# Side-chain preferences of a minibinder against an Exportin-1/Importin-beta-like domain

The site considered here asks a binder to cover leucine, isoleucine and phenylalanine side chains while also accommodating the arginine, histidine, serines and exposed backbone among them. Burying nonpolar surface is generally favorable, but a polar group that loses its water needs a new partner. The target is an Exportin-1/Importin-beta-like domain-containing protein from fabids, and the binder is a 67-residue minibinder that meets it with two helices. All structures are modeled, and every binding effect drawn from them is a prediction rather than a measurement.

Target sequence: MKNYISEVIVQLSSNETSFRMERLYVNKLNVTLVQILKHEWPARWRSFIPDLVAAAKTSETICENCMVILKLLSEEVFDFSRGEMTQQKIKELKQSLNSEFQLIHELCLYVLSASQRTELIRATLSTLHAFLSWIPLGYIFESPLLETLLKFFPMPSYRNLTLQCCGS

Starting design: GERPKLMRLRRLIMELVFLAIAFAPAGDERRRSAELMAQIAETKAKIRRAFAEIVRDRARRARASGN

In silico complex, binder last:
Amino acid sequence: MKNYISEVIVQLSSNETSFRMERLYVNKLNVTLVQILKHEWPARWRSFIPDLVAAAKTSETICENCMVILKLLSEEVFDFSRGEMTQQKIKELKQSLNSEFQLIHELCLYVLSASQRTELIRATLSTLHAFLSWIPLGYIFESPLLETLLKFFPMPSYRNLTLQCCGS
Amino acid sequence: GERPKLMRLRRLIMELVFLAIAFAPAGDERRRSAELMAQIAETKAKIRRAFAEIVRDRARRARASGN
């Protein structure tokens, strides 16, 4: 049952202690959820991405696990080696992820600009990297993503930014 | 035309994100290496040039088809 699995995932990822102590179990639940999503999304769970983004905004550990789920889902769309889905279903999942990409990338950019949690930053970058491997080229070129990534990468020295603030 | 230049831009952006993952504290917790910083700077420069080329090509095409 996808609702039960998602509730347990949120509970276990809601605080640092349970998330770290139960990491292997949470990872298995994430994989299970994504296997369910391959068949249930978008038709039987149309709000999945908005719901996931809303949950991610409540806690950095929940957000970190949401990034793992998004990465796993992106990998299912991209990697056909598992051989469990038809080409038509894969195309449907790609279209669904494309339609929700604005929400996903907005969450990623918010995390990169606001978070101090190393593990969340790494998970966010890994998930963004996975999406970039297959997202339509027009989305990459015509979105604010490029400008943000160029700004996100720190200057070679943080001290130089401080000195720049003293100039005009 | 444009498709190969967009594919190159995608590859460069993915390279930049990959370097950011290696740069994150979990991957380089003590200090950032001069080599990694140079690779980041070089990749950014390549991205800016690749992006500018596409923008110039689109501007030329728009003027040609607008009249």
């Amino acid at each position: 049952m996808k609702n039960y699995i998602s509730e347990v995932i949120v509970q276990l990822s809601s605080n640092e202690t349970s998330f770290r102590m139960e990491r292997l179990y949470v990872n298995k639940l994430n994989v299970t959820l994504v296997q369910i999503l391959k068949h249930e999304w978008p038709a039987r769970w149309r709000s999945f991405i908005p719901d996931l983004v809303a949950a991610a905004k409540t806690s950095e550990t929940i957000c970190e696990n949401c990034m793992v789920i998004l990465k796993l889902l992106s990998e299912e769309v991209f990697d056909f080696s598992r051989g469990e889905m038809t080409q038509q279903k894969i195309k449907e999942l790609k279209q669904s992820l494309n339609s929700e990409f604005q929400l996903i990338h907005e969450l990623c950019l918010y995390v990169l600009s606001a978070s101090q949690r190393t593990e969340l930053i790494r998970a966010t970058l890994s998930t963004l990297h996975a999406f970039l491997s297959w997202i339509p080229l027009g989305y990459i070129f015509e979105s604010p993503l490029l400008e943000t990534l160029l700004k996100f990468f720190p200057m070679p020295s943080y001290r130089n930014l401080t000195l720049q603030c003293c100039g005009s | 035309g444009e498709r190969p230049k967009l594919m190159r831009l995608r590859r460069l952006i993915m390279e930049l994100v990959f370097l950011a993952i290696a740069f994150a504290p979990a991957g380089d917790e003590r200090r950032r290496s001069a080599e990694l910083m140079a690779q980041i700077a070089e990749t950014k420069a390549k991205i800016r040039r690749a992006f500018a080329e596409i923008v110039r090509d689109r501007a030329r095409r728009a003027r040609a088809s607008g009249n």

Each mutant is made from the working design, the best sequence up to that point, and is compared with it. Mutations always refer to binder residues.

(1) The first mutant combines p.Arg3Val and p.Ala26Ser in helix 1, where neither original residue keeps a lasting contact with the target. One would expect it to bind more weakly than the starting design, which remains the working design. The new residues also make no lasting contact, but binder Leu6 and Leu9 lose target Phe141, and binder Phe23 loses target Pro154. Valine and serine favor helices less than the residues they replace, so a disturbance of helix 1 is plausible, although neither mutation can be singled out.

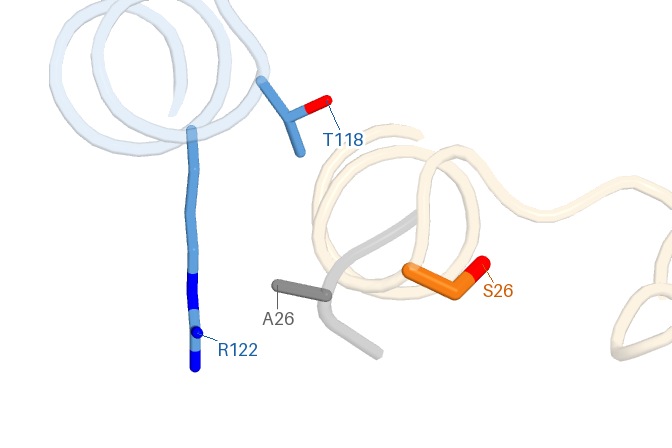
Position of p.Ala26Ser, with the old side chain in gray, the new one in orange and target Thr118 and Arg122 in blue. Only one of the repeated predictions is pictured each time, with dashes for its possible hydrogen bonds; a bond that most other predictions lack is treated as absent in the text.

(2) The mutation p.Ile54Met replaces a helix 2 residue that rests against target Phe141. Its predicted effect is to reduce binding, and it is not retained. Met54 has no persistent contact, and binder Ile47 and Phe51 come away from target Leu150 and Leu146, respectively. Binder Ile13 gains target Phe141 and binder Val17 gains target Leu132, apparently without compensating. The branched isoleucine may seat helix 2 better than the flexible methionine does.

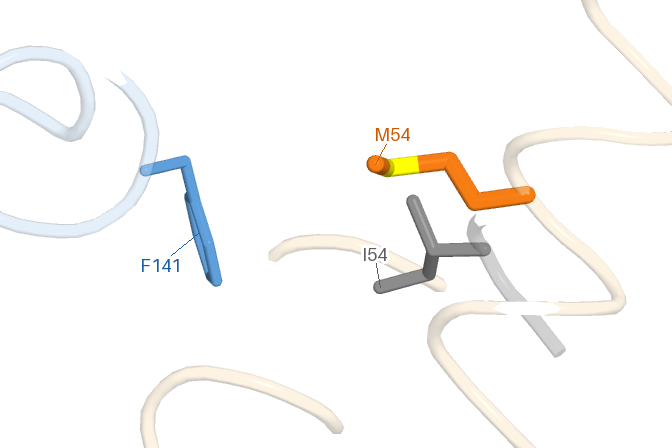
Position of p.Ile54Met, shown with target Phe141.

(3) In p.Phe23His, a helix 1 ring that lies against target Pro154 becomes smaller and more polar. Computed binding places this mutant level with the working design, which keeps Phe23. His23 gives up the proline contact and hydrogen bonds to target Arg159, while binder Leu9 loses target Phe141. The polar interaction may roughly repay the lost packing.

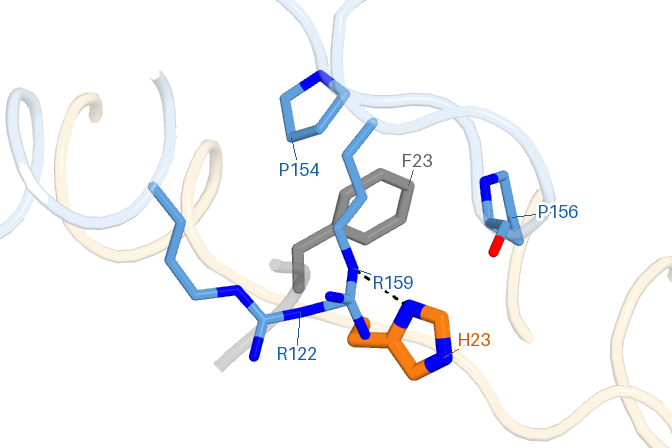
Position of p.Phe23His among target Arg122, Pro154, Pro156 and Arg159.

(4) The mutation p.Ala20Met lengthens a helix 1 side chain whose methyl group touches target Leu125. On this prediction, it would make binding much stronger, and the mutant becomes the working design. Met20 keeps the contact with target Leu125 and also reaches Phe152 in a target loop. The likely explanation is that alanine leaves nonpolar space unfilled, and methionine is long and adaptable enough to occupy it.

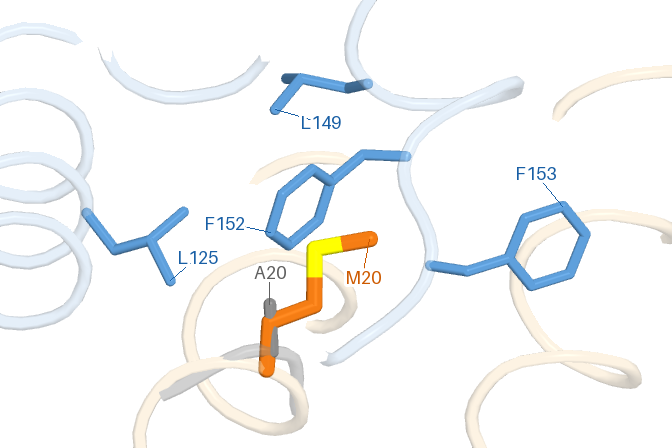
Position of p.Ala20Met among target Leu125, Leu149, Phe152 and Phe153.

(5) With p.Met14Glu, a charge replaces a helix 1 methionine that lies across target His129, Leu132 and Ser133. Weaker binding than that of the working design is expected, so Met14 stays. Glu14 still touches target Leu132 and forms a hydrogen bond to the backbone of target Ser133, but it no longer covers the histidine. Elsewhere, binder Phe23 gains target Met155. Removing water from a carboxylate probably costs more here than the hydrogen bond returns.

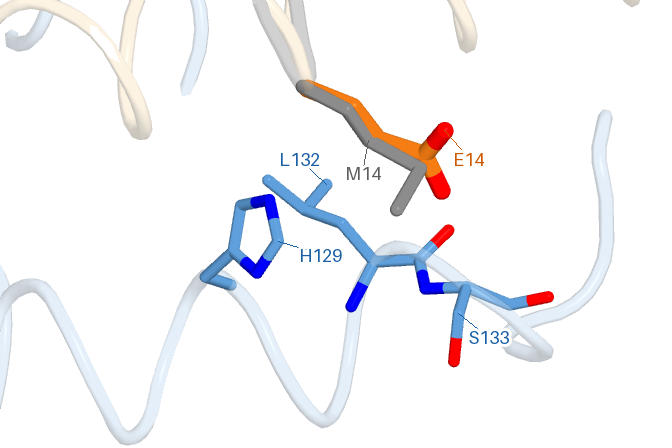
Position of p.Met14Glu beside target His129, Leu132 and Ser133.

(6) The mutation p.Phe51His alters a helix 2 ring that spans target Phe141 and Leu146. In the model it reduces binding, and it is set aside. His51 retains only the leucine contact, and binder Ile21 and Pro25 both lose target Arg122. A smaller, polar ring appears to be a poor match for this wholly nonpolar pair of target side chains.

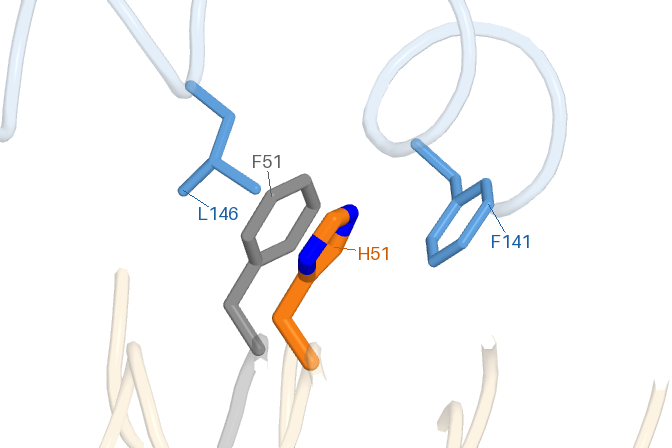
Position of p.Phe51His, shown with target Phe141 and Leu146.

(7) Near the start of helix 1, p.Leu6Tyr replaces a leucine in contact with target Leu137 and Phe141. The prediction ranks the mutant alongside the working design, and Leu6 is kept. Tyr6 meets the same target residues, which suggests that there is room for an aromatic ring but little more for it to bury.

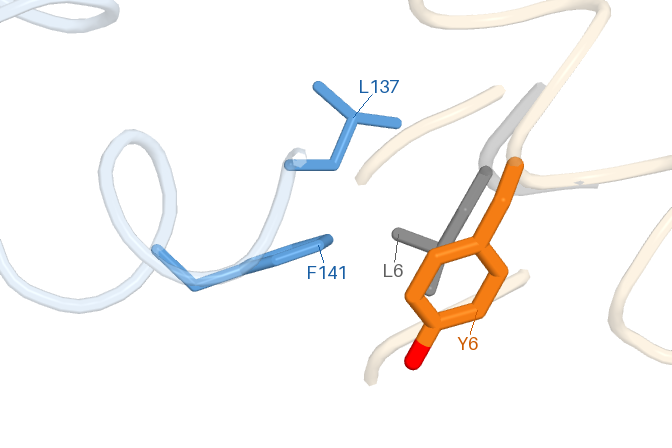
Position of p.Leu6Tyr beside target Leu137 and Phe141.

(8) The mutation p.Phe18Glu replaces a helix 1 ring that only grazes target His129. On this prediction, binding would be no different, and the working design is unchanged. Glu18 lies against the histidine and hydrogen bonds to it. A hydrogen bond that competes with water often yields little net energy, which may be why the closer contact brings no advantage.

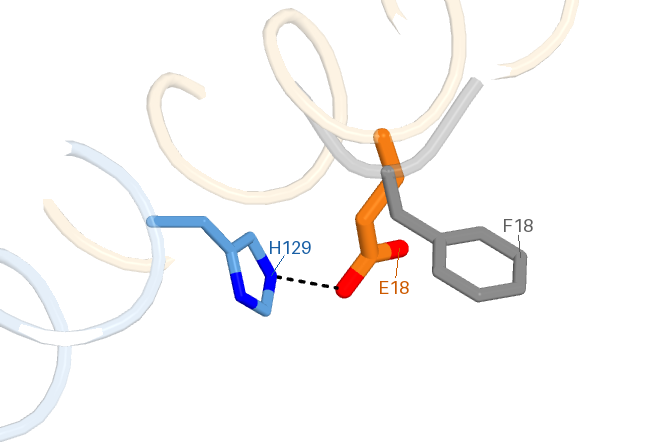
Position of p.Phe18Glu next to target His129.

(9) In p.Leu6Ala, the leucine that touches target Leu137 and Phe141 is cut back to a methyl group. One would expect this mutant to bind just as tightly as the working design, and it is not carried forward. Ala6 keeps only the phenylalanine contact. Binder Phe23 gains target Met155, while binder Ile21 loses target Arg122. Taken with the tyrosine result, this suggests that side-chain size at position 6 matters little.

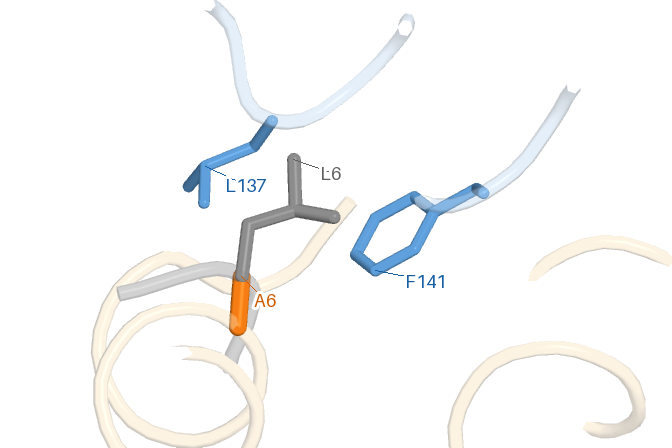
Position of p.Leu6Ala beside target Leu137 and Phe141.

(10) This mutant pairs p.Phe18Glu with p.Pro25Asp in helix 1. Binder Phe18 skims target His129, and binder Pro25 rests on target Arg122. The predicted effect is to improve binding, and both mutations enter the working design. Glu18 again hydrogen bonds to the histidine, while Asp25 stays against the arginine and forms a salt bridge with it. Because p.Phe18Glu alone is neutral in the same background, the gain probably comes from Asp25 and its charge pairing, although cooperation between the two is not excluded.

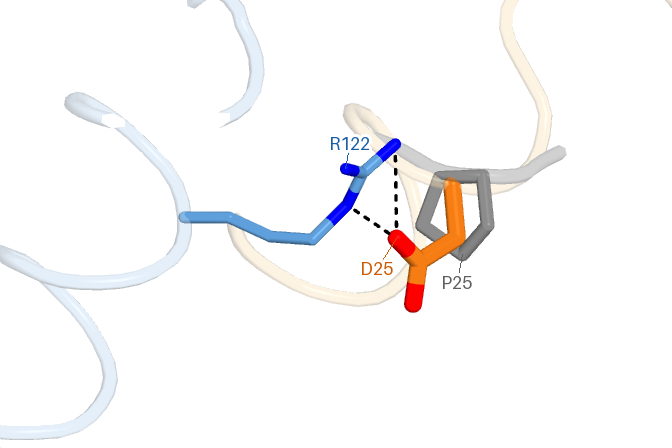
Position of p.Pro25Asp next to target Arg122.

(11) The mutations p.Met14Asn and p.Glu18Leu are made together. Binder Met14 covers target His129, Leu132 and Ser133, and binder Glu18 hydrogen bonds to that same histidine. Computed binding places the mutant below the working design, and neither change is kept. Asn14 only brushes target His129 and Leu132, while Leu18 touches the histidine but cannot hydrogen bond to it. The effects are not separated, but position 18 does equally well without that bond when it is phenylalanine, so lost packing at position 14 is the likelier cause.

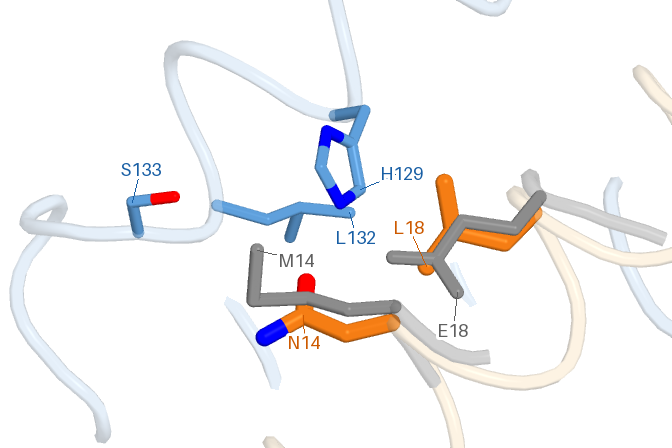
Positions of p.Met14Asn and p.Glu18Leu, shown with target His129, Leu132 and Ser133.

(12) Toward the end of helix 1, p.Ala24Ile enlarges a residue in marginal contact with target Thr118 and Arg122. On this prediction, the mutation would strengthen binding, and it joins the working design. Ile24 packs against target Arg122 and Pro154, and binder Phe23 gains target Phe153. Binder Asp25 loses its packing against the arginine but keeps the salt bridge. The larger side chain seems to fill space between a target helix and loop, much as Met20 does a turn earlier.

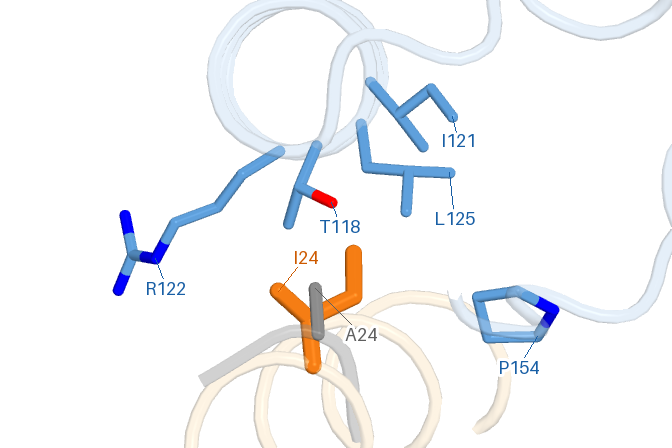
Position of p.Ala24Ile among target Thr118, Ile121, Arg122, Leu125 and Pro154.

(13) The mutation p.Ile21Tyr puts a ring in place of a helix 1 isoleucine that contacts target Arg122, Leu125 and Ser126. The mutant is expected to bind more weakly than the working design, so Ile21 stays. Tyr21 keeps the arginine and leucine contacts but loses the serine. Binder Ile24 gains target Ile121, and binder Phe23 loses target Met155. The long, flat ring may fit this spot less closely than isoleucine and shift the neighboring packing.

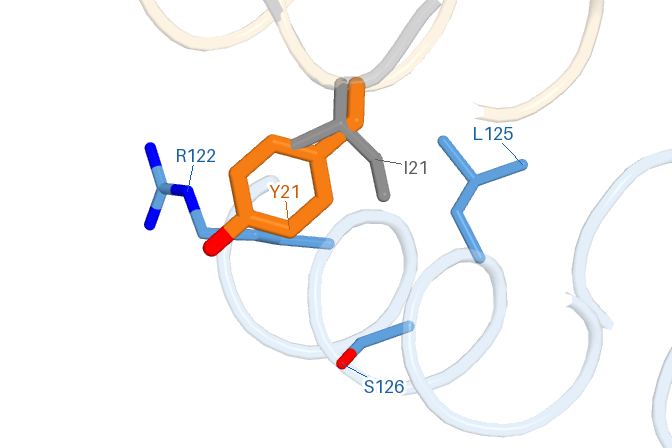
Position of p.Ile21Tyr beside target Arg122, Leu125 and Ser126.

(14) Here p.Phe23Leu is combined with p.Ala38Gly. Binder Phe23 lies along target Phe153, Pro154 and Met155, whereas Ala38, in binder helix 2, has no regular partner on the target. The pair does essentially nothing to predicted binding and is not adopted. Leu23 keeps target Phe153 and Pro154, and Gly38 stays out of contact. Unless the mutations offset each other, neither the aromatic ring nor its methionine contact appears essential.

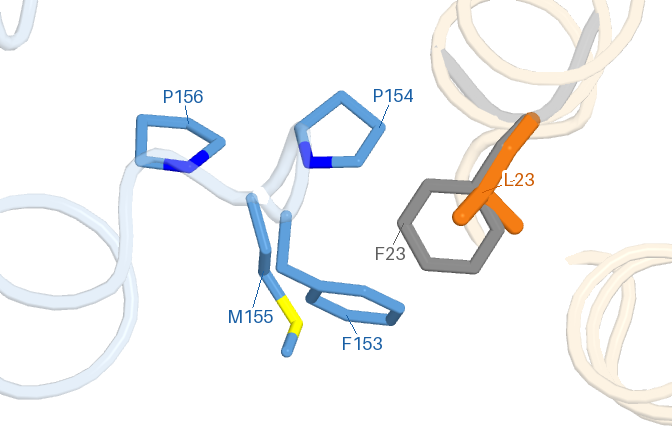
Position of p.Phe23Leu along target Phe153, Pro154, Met155 and Pro156.

(15) The mutation p.Glu18Asp shortens the acidic side chain that touches and hydrogen bonds to target His129. The calculation puts it level with the working design, which retains Glu18. Asp18 preserves both interactions, although binder Phe23 and Met37 lose target Phe153. With phenylalanine, glutamate and aspartate giving similar results, position 18 appears to be permissive.

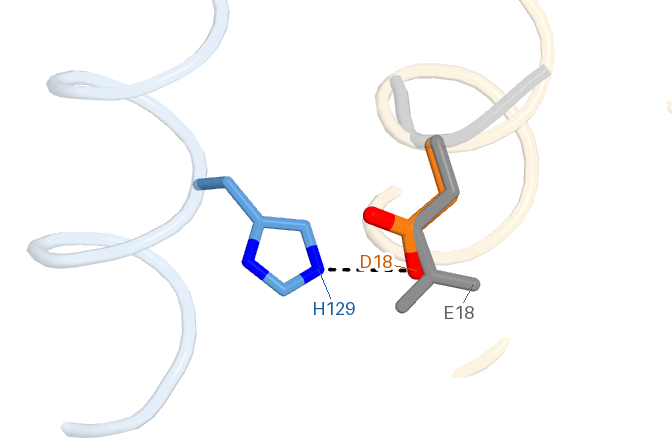
Position of p.Glu18Asp next to target His129.

(16) In p.Ile47Lys, a charged residue replaces a helix 2 isoleucine that sits against target Leu146 and Leu150. On this prediction, binding would be much weaker, and Ile47 is kept. Lys47 makes no stable contact with the target. The losses extend to helix 1, where binder Met20 and Ile24 leave target Pro154 and binder Ile21 leaves target Ser126. Leucines offer nothing to stabilize a buried charge, so the mutation probably removes a nonpolar anchor and changes how the whole binder sits.

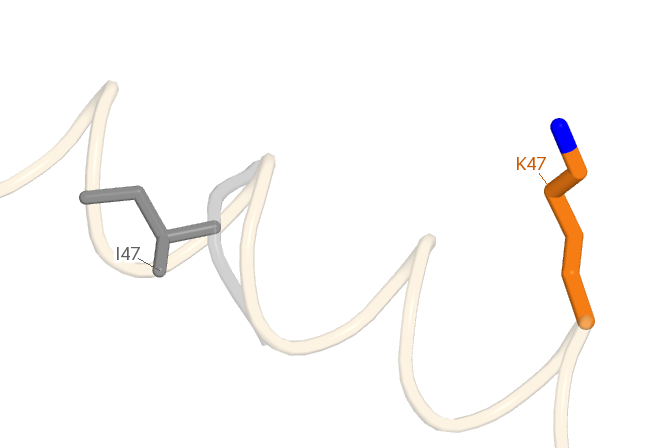
Position of p.Ile47Lys, with the old binder laid onto the new pose and no target residue near enough to be drawn.

(17) This mutant carries p.Ile13Leu and p.Asn67His. Binder Ile13, in helix 1, contacts target Leu132 and Leu146, while the binder's terminal Asn67 has no sustained contact. One would expect binding as tight as that of the working design, which stays as it is. Leu13 meets the same leucines, and His67 remains free of the target. Position 13 seems to accept a different branching pattern when size and nonpolar character are conserved.

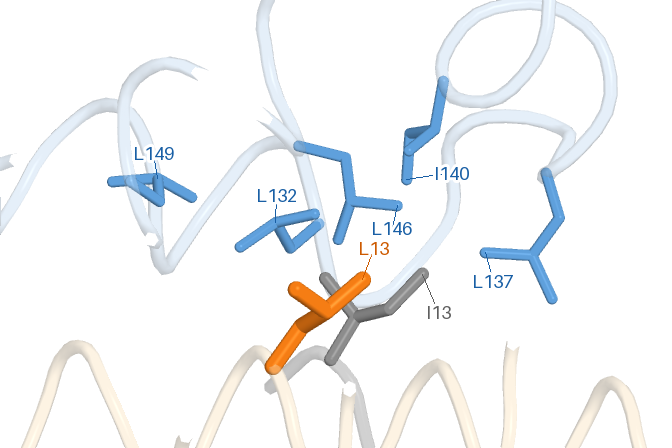
Position of p.Ile13Leu among target Leu132, Leu137, Ile140, Leu146 and Leu149.

(18) The mutations p.Leu6Gly and p.Phe23Met lie toward opposite ends of helix 1. Binder Leu6 touches target Leu137 and Phe141, and binder Phe23 touches target Phe153, Pro154 and Met155. Their modeled effect on binding is essentially nil, and neither is retained. Gly6 scarcely reaches target Leu137, which binder Glu2 now contacts, and Met23 keeps target Pro154 and Met155. The result is consistent with the tolerance already seen at both positions.

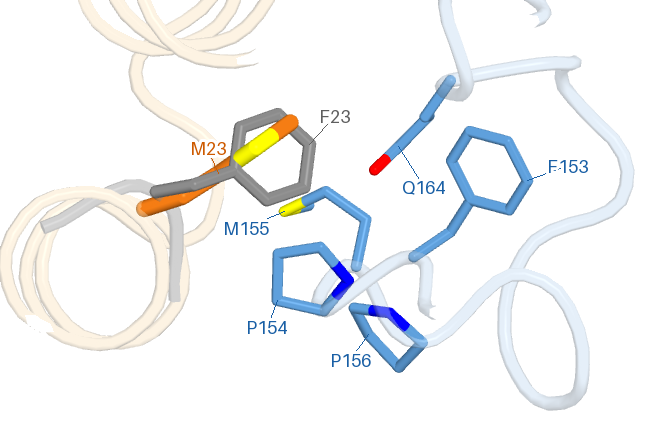
Position of p.Phe23Met, shown with target Phe153, Pro154, Met155, Pro156 and Gln164.

(19) The mutation p.Asp28Thr removes a charge from a binder loop residue that has no consistent contact with the target. Predicted binding places it level with the working design, and Asp28 remains. Thr28 does not engage the target either, which probably accounts for the lack of effect.

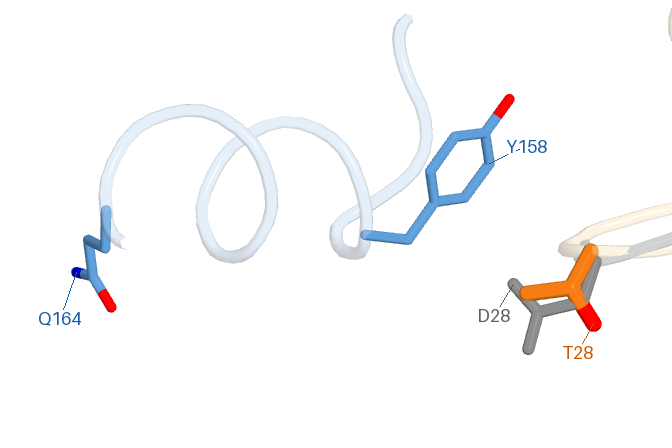
Position of p.Asp28Thr, shown with target Tyr158 and Gln164.

The best design overall is mutant 12, which differs from the start by p.Phe18Glu, p.Ala20Met, p.Ala24Ile and p.Pro25Asp. It is predicted to bind far better than the starting design, and its interface is modeled with confidence.

Final design: GERPKLMRLRRLIMELVELMIAFIDAGDERRRSAELMAQIAETKAKIRRAFAEIVRDRARRARASGN

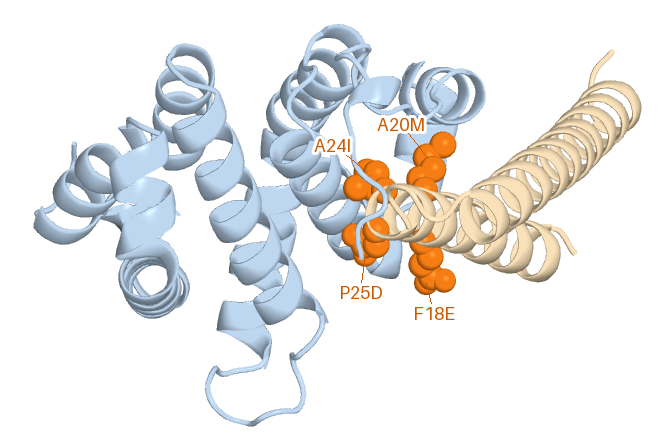
The whole final complex, with the target in pale blue, the binder in pale orange and the side chains that differ from the start as orange spheres.

The predictions favor a binder that presents a continuous nonpolar face across both helices. On helix 1, they favor methionine at position 14 over target His129, Leu132 and Ser133, and a compact, branched isoleucine at position 21. At positions 20 and 24, they prefer methionine and isoleucine to alanine, probably because these reach the target loop at Phe152 and Pro154. On helix 2, binder Ile47, Phe51 and Ile54 cover target Phe141, Leu146 and Leu150, and each ranks above the one replacement examined. Either isoleucine or leucine appears to serve at binder position 13.

Among polar features, the predictions favor an aspartate at binder position 25 facing target Arg122, examined only together with binder Glu18. New hydrogen bonds from positions 14, 18 or 23 bring no predicted gain by themselves. Binder Arg10 and Lys44 hydrogen bond to the target backbone, and binder Leu9, Leu16 and Val17 add nonpolar contacts, but their importance is untested. Binder positions 6, 18 and 23 tolerate varied side chains despite touching the target.

The predictions disfavor charged or polar residues at binder positions 14, 47 and 51, above all lysine at 47. They also count against tyrosine at 21, methionine at 54, and the pairing of valine at 3 with serine at 26, which lowers predicted binding without any lasting contact of its own.